The target was an HTH cro/C1-type domain-containing protein.

Target sequence: MHDMQRRTIDDTPILRSSDNVFADLGLPDADKLKIKTALVVEIRKALRTLGLTQQAAAKRMGISQPKVSGMMRGDFSNLSERKLMDCLNRLGYDIEIKLHPTSAVQGHLTLTVA

Starting minibinder sequence: SIDYAKILRENFGLDQQPIIVAVLLKRMGQSPNPNSPRIQQSMRSLRVLKKELDKKNAEVAAALGLNQ

In silico complex, binder last:
Amino acid sequence: MHDMQRRTIDDTPILRSSDNVFADLGLPDADKLKIKTALVVEIRKALRTLGLTQQAAAKRMGISQPKVSGMMRGDFSNLSERKLMDCLNRLGYDIEIKLHPTSAVQGHLTLTVA
Amino acid sequence: SIDYAKILRENFGLDQQPIIVAVLLKRMGQSPNPNSPRIQQSMRSLRVLKKELDKKNAEVAAALGLNQ
Repeated sequence: MHDMQRRTIDDTPILRSSDNVFADLGLPDADKLKIKTALVVEIRKALRTLGLTQQAAAKRMGISQPKVSGMMRGDFSNLSERKLMDCLNRLGYDIEIKLHPTSAVQGHLTLTVA
Repeated sequence: SIDYAKILRENFGLDQQPIIVAVLLKRMGQSPNPNSPRIQQSMRSLRVLKKELDKKNAEVAAALGLNQ
């Protein structure tokens, strides 16, 4: 119920003042967490679409089955962004990184699925 | 206390929310004081929410004829 003044509201959390919910909740390394989580979300979607078990997914992605199981439980600190991108490549994604000048004070990083 | 269900609904699709909850649970369990009352209260709320989300996603998948 504490809307419209989310950046300065009283005893409610400041929500959606950024495009990073992990930062809004005060989690450490929120920028890395946002990107890694977005990549893991897309990996999960791809595995469901392909109908792959975790064992088949591990073989396809070139990582161990414990690492696949771990990422589905939110544990992917031992998997770099580059490794997660490689996993998506192996699952049939092309990944393109485009840079755009920002009009804001600071640029942002987003993941968009076509 | 923090209304995680509202935060998730406002920021993530239903199919994404279980991964987000899993990440939150993992990070809170790795905090310096994971047994603090605040962290434990949040983790209990997130575990309840995860069960509800898993049930909802299973119901949607069944309604759409998807494998789970």

All structures, and every rise, fall or lack of change in affinity, were computed rather than measured.

Candidate 1 introduced Q16M/V23Q into helix 2 of the starting design, the initial reference. Binder Q16 had rested against target V41, and V23 against target F22, L33 and F76. Predicted affinity fell sharply, and no reliable bound structure emerged. A polar amide probably suited the hydrophobic surroundings of position 23 poorly, though Q16M may have contributed.

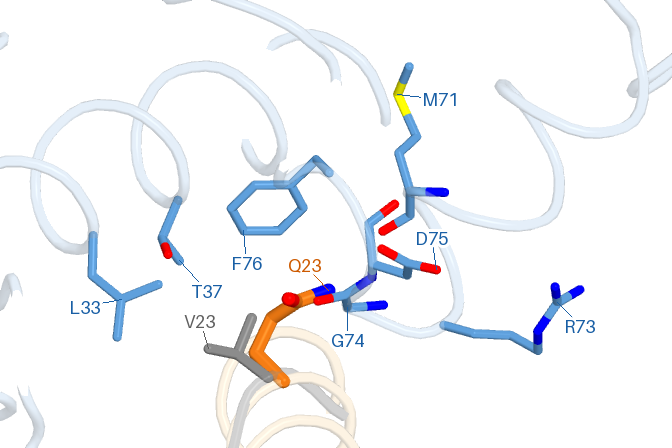
V23Q overlaid on the earlier pose near target L33, T37 and F76, with the old side chain gray, the new one orange and target residues blue. Dashes in these pictures mark polar contacts in a single prediction; the text follows the consensus of the predictions, so the two can differ.

Candidate 2 carried G13D, at a loop glycine with no stable target contact. Predicted affinity rose, and this became the reference. D13 made no stable contact either, but the binder shifted: its D15 traded a backbone hydrogen bond to target R44 for packing against K45, and its P18 met target R44. Aspartate may have reshaped the loop or complemented this basic patch.

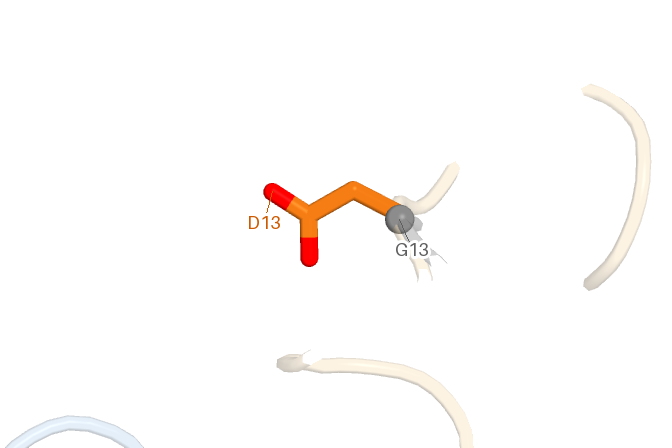
G13D, with no target residue close enough to draw.

Candidate 3 was I2M/A22E. Binder I2 had no lasting contact, while A22 in helix 2 lay against target R73. Predicted affinity was essentially unchanged, so the reference was kept. M2 stayed free, and E22 still leaned on target R73 without forming the salt bridge their charges might suggest.

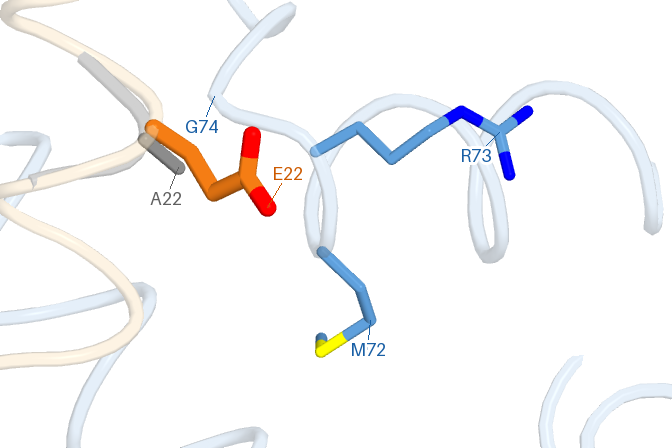
A22E beside target M72, R73 and G74.

Candidate 4 combined D15E/A63F. In helix 2, binder D15 had packed against target K45 and formed a salt bridge with R48; A63 in helix 3 had no steady partner. The pair lowered predicted affinity. E15 kept the bridge but left target K45, and the shifted binder lost contacts from P18 to target R44 and L24 to target L25. The longer acid may have fitted less well, but A63F could also have been responsible.

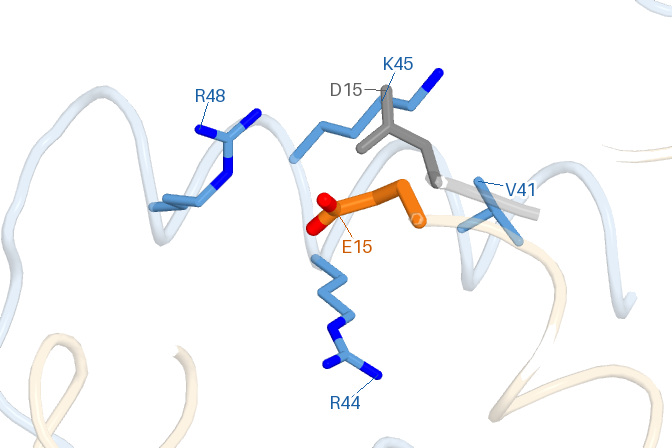
D15E with target V41, R44, K45 and R48.

In candidate 5, Q16Y replaced a glutamine that only grazed target V41 in the reference. Predicted affinity fell. Y16 packed against target A38 and V41, but the pose moved and binder P18 lost target R44. Accommodating the ring perhaps cost more than its packing returned.

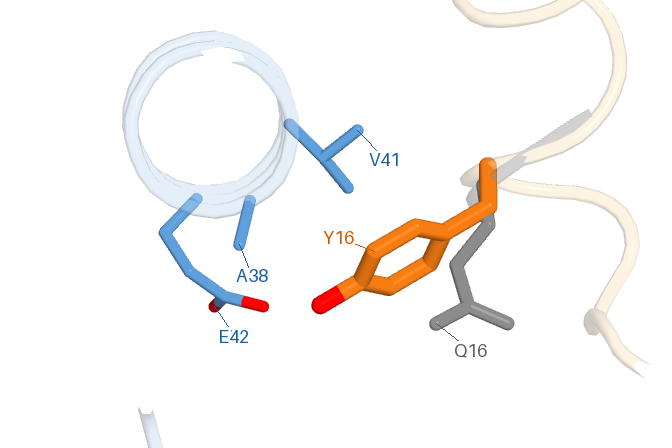
Q16Y near target A38, V41 and E42.

Candidate 6 carried F12A/I19E. Loop residue F12 had no stable contact in the reference, whereas I19 in helix 2 nestled among target T37, V40, V41, R44 and M72. There was a steep fall in predicted affinity. The complex could not be modelled with confidence. Burying a charge in a largely hydrophobic site was the likeliest cause, although I19E was not tested alone.

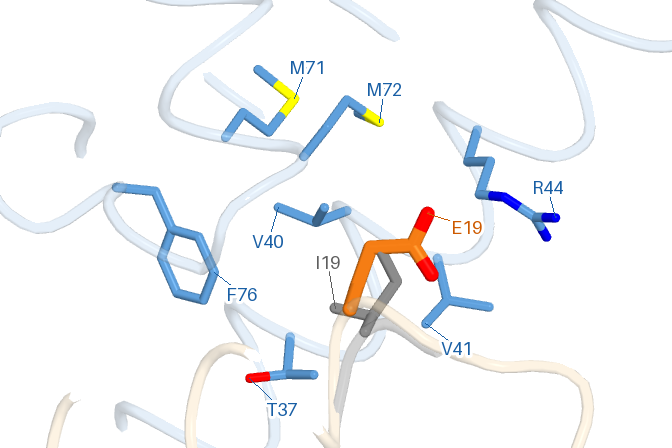
I19E among target T37, V40, V41, R44 and M72.

Candidate 7, I7F/D15W, changed a helix 1 residue without a steady partner and the aspartate that engaged target K45 and R48. Predicted affinity fell markedly. W15 lay across target R44, K45 and R48 with no salt bridge. In the altered pose, binder Y4 reached target D24 and binder L24 reached target V21, while P18 left target R44. The added packing apparently could not replace the charge pairing.

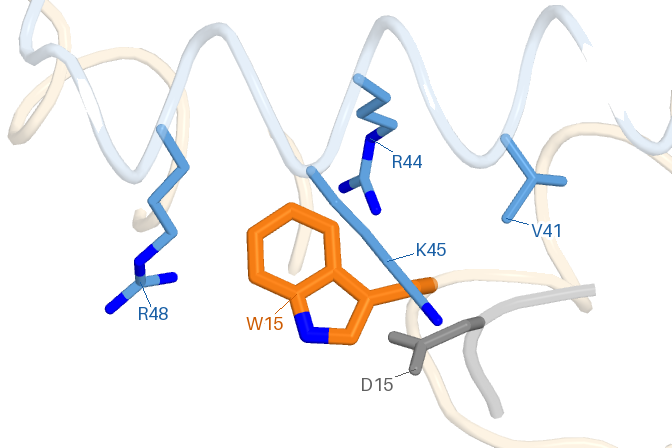
D15W with target V41, R44, K45 and R48.

Candidate 8, D15Y/L64W, replaced the same salt-bridging aspartate and a helix 3 leucine with no regular contact. Predicted affinity dropped far below the reference. Y15 packed against target K45 and R48, hydrogen-bonding to the latter, and W64 met target L47, L52, T53 and M72. Binder D13 gained a salt bridge to target K45, while K26 lost its packing against target D75. Removing the acid at 15 plausibly outweighed the gains, though W64 may have carried its own cost.

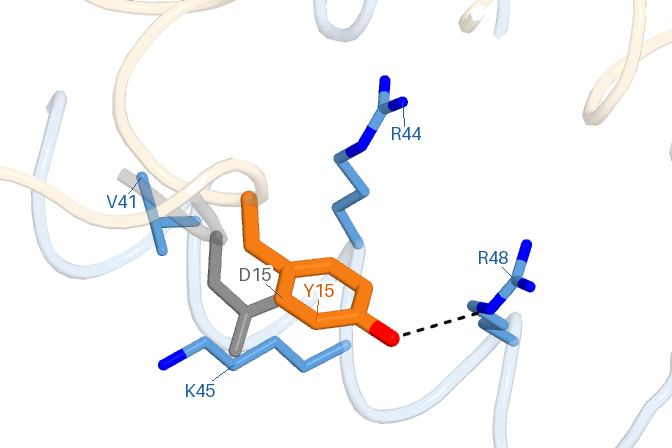
D15Y with target V41, R44, K45 and R48.

Candidate 9 made the single mutation A63E, at a helix 3 position lacking stable target contact. Predicted affinity fell. E63 found no partner either, and the contacts did not explain the result.

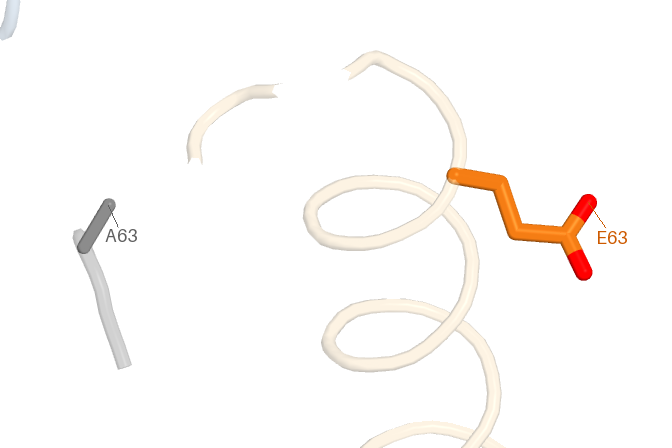
A63E, with the old binder overlaid on the new pose and no target residue near enough to draw.

Candidate 10 was N11D/D15W. Binder N11 in helix 1 had no steady contact, and D15 had engaged target K45 and R48. The result was a fall in predicted affinity. D11 stayed free and W15 again covered target R44, K45 and R48. As the binder moved, I19 gained target F76, but packing from P18 to target R44 and K26 to target D75 disappeared. All the replacements of D15 were consistent with a preference for a short acid, though each came with a second mutation.

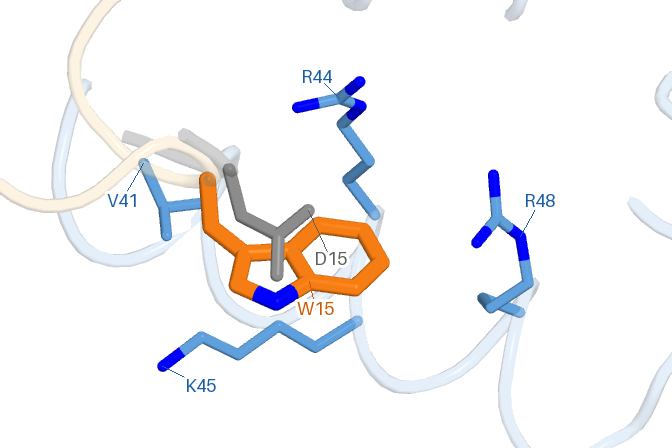
D15W near target R44, K45 and R48, with the old binder overlaid on the new pose.

Candidate 11 introduced K26R/S31M. Binder K26 in helix 2 had packed and formed a salt bridge with target D75; loop residue S31 had no lasting contact. Predicted affinity rose sharply, making this the reference. R26 preserved both interactions, and M31 settled against target L25 as binder L24 left it. Binder Y4 gained hydrogen bonds to the backbone of target D24 and L25, and R27 gained a salt bridge to target D29. Methionine may have anchored this edge of the interface, but its share could not be separated from arginine's.

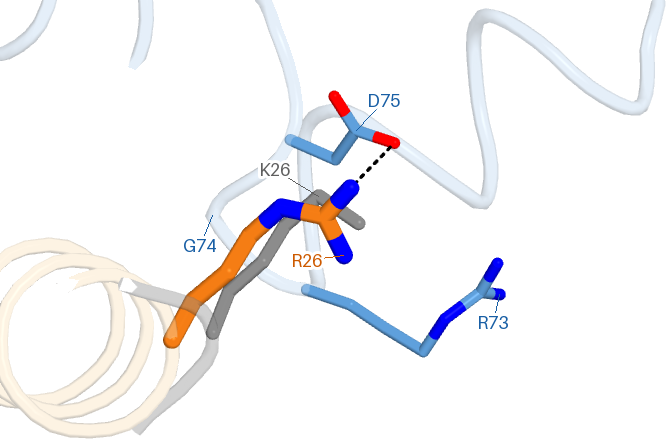
K26R beside target R73, G74 and D75.

Candidate 12 placed I20T/R26T in helix 2, where I20 had contacted target F22 and R26 had paired with target D75. Predicted affinity fell. T20 merely brushed target V21, F22 and T37, T26 had no stable partner, and binder R27 lost its bridge to target D29. Threonine was probably too small and polar at 20, too short and uncharged at 26, or both.

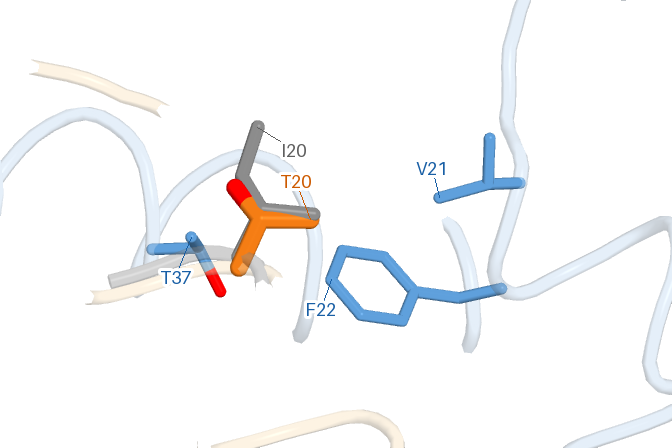
I20T near target V21, F22 and T37.

In candidate 13, L24V shortened a helix 2 side chain that rested on target F22. This lowered predicted affinity. V24 touched both target F22 and L25, but binder Y4 lost its hydrogen bond to target L25, M28 lost its packing there, and R27 lost its bridge to target D29. Valine, branched close to the backbone and less suited to helices, may have disturbed its neighbours.

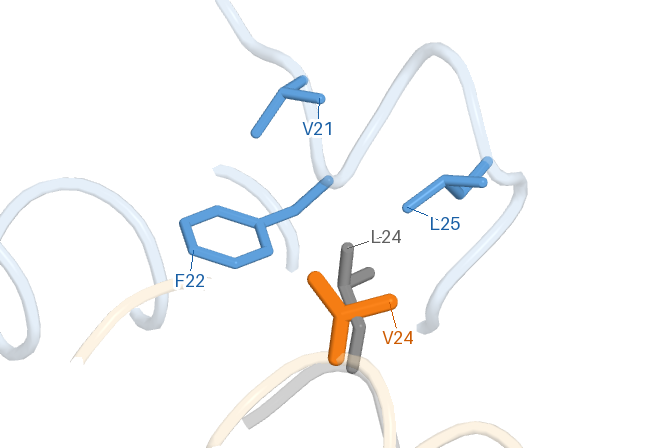
L24V near target V21, F22 and L25.

Candidate 14 carried P18N/I19W in helix 2. P18 had touched target R44, and I19 had filled the site around target V40, V41 and M72. Predicted affinity fell. N18 made no stable contact; W19 kept much of the old packing, exchanged target M72 for G74 and F76, and hydrogen-bonded to the target M71 backbone. The binder moved, gaining contacts with target V21 and V41 but losing its Y4 hydrogen bonds and the packing of D15 against target K45. The bulky ring may have forced this rearrangement.

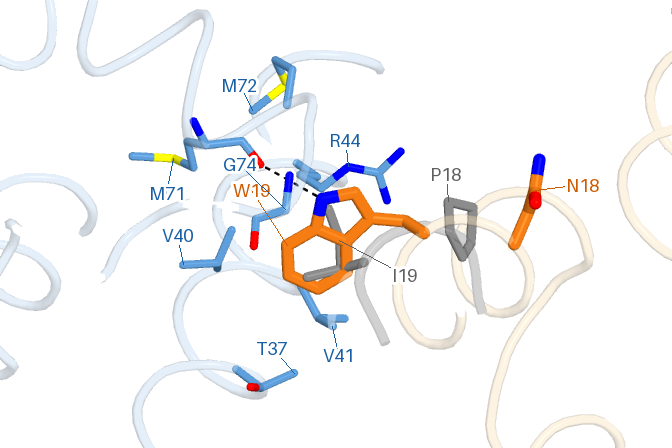
P18N/I19W among target V40, V41, R44, M71 and M72.

Candidate 15 was P18M/R38E. Binder P18 had lain against target R44, while R38 in helix 3 had no steady partner. Predicted affinity rose, and both mutations entered the reference. M18 kept the contact and E38 remained free. Binder Y4 gained packing against target V21, D15 against target R44, and D13 formed a salt bridge with target K45. Replacing proline may have relaxed helix 2, though the charge reversal could also have helped.

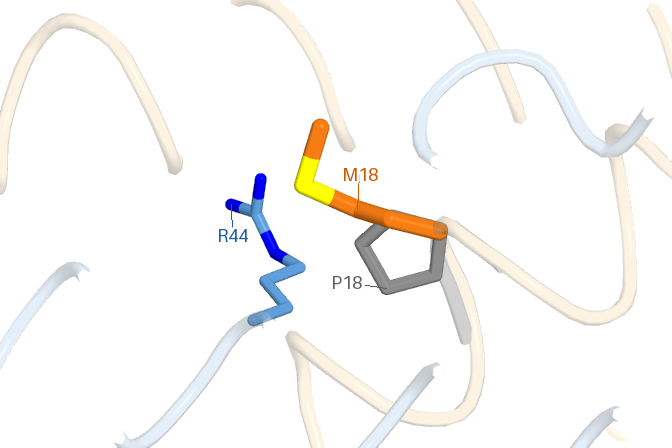
P18M beside target R44.

Candidate 16 made the mutation I39V in helix 3, where isoleucine had lightly touched target L25. Predicted affinity fell. V39 lost that contact, and although binder L24 picked up target L25, links from I2 to target D24, Y4 to the target L25 backbone and R27 to target D29 disappeared. The extra methyl group may have supported this side of the interface.

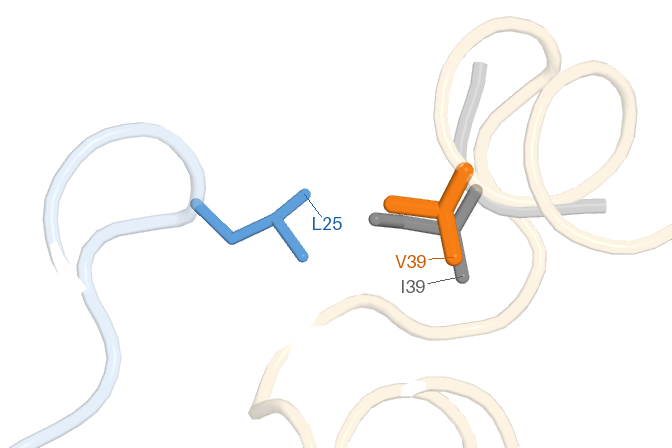
I39V near target L25.

Candidate 17 combined R26H/R27Y in helix 2. R26 had packed against target D75, and R27 had touched target L27 while bridging to D29. A large fall in predicted affinity followed. H26 contacted target G74 and D75, and Y27 target L27 and L33, with no salt bridge. Binder M31 gained target L27, but I2 and Y4 lost contacts. Losing positive charge beside the target's aspartates was the likely cause, with neither mutation isolated.

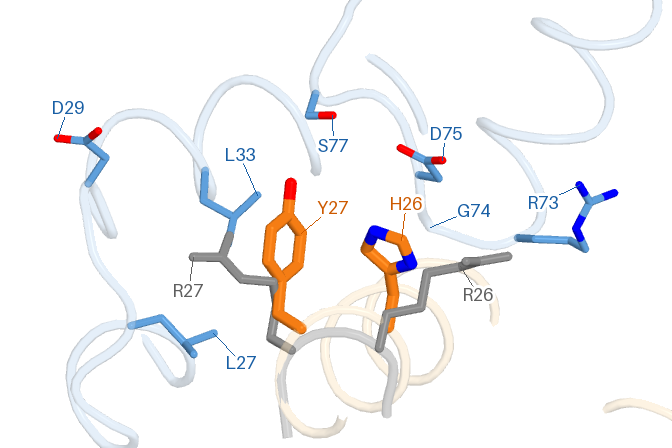
R26H/R27Y with target L27, D29, L33, G74 and D75.

The best design overall was candidate 15, carrying G13D/P18M/K26R/S31M/R38E. Its predicted affinity was far above that of the start, and its interface was modelled with confidence.

Final sequence: SIDYAKILRENFDLDQQMIIVAVLLRRMGQMPNPNSPEIQQSMRSLRVLKKELDKKNAEVAAALGLNQ

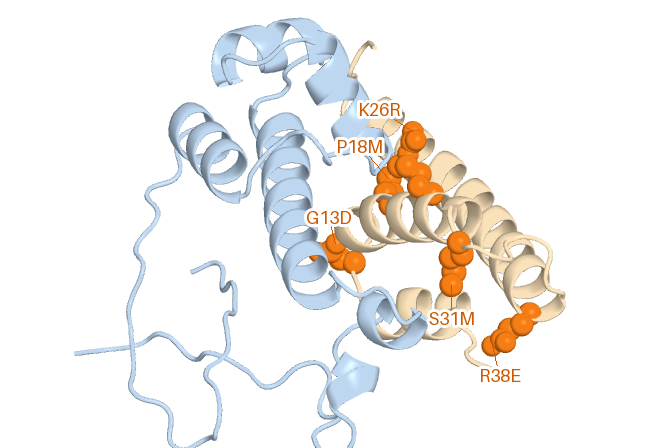
The final complex, with the target pale blue, the binder pale orange and side chains that differ from the start as orange spheres.

The predictions favored an interface carried by binder helix 2, with an aliphatic centre: I19 against target V40, V41 and M72, and I20, V23 and L24 around target F22. Complementary charges flanked it. Binder aspartates at 13 and 15 faced target R44, K45 and R48, while arginines at 26 and 27 faced target D75 and D29. The favored design also placed methionines at 18 and 31 against target R44 and L25, each introduced alongside another mutation, and used Y4 to hydrogen-bond to the target backbone.

The predictions disfavored candidates that put polar or charged side chains in the hydrophobic centre, removed the flanking charges, shortened binder L24 or I39 to valine, or placed aromatic rings at binder positions 15, 16, 19 or 27. Both substitutions of binder A63 also accompanied falls, for no evident reason. Larger side chains often added contacts while predicted affinity fell, which suggested that fit and charge pairing mattered more than extra packing.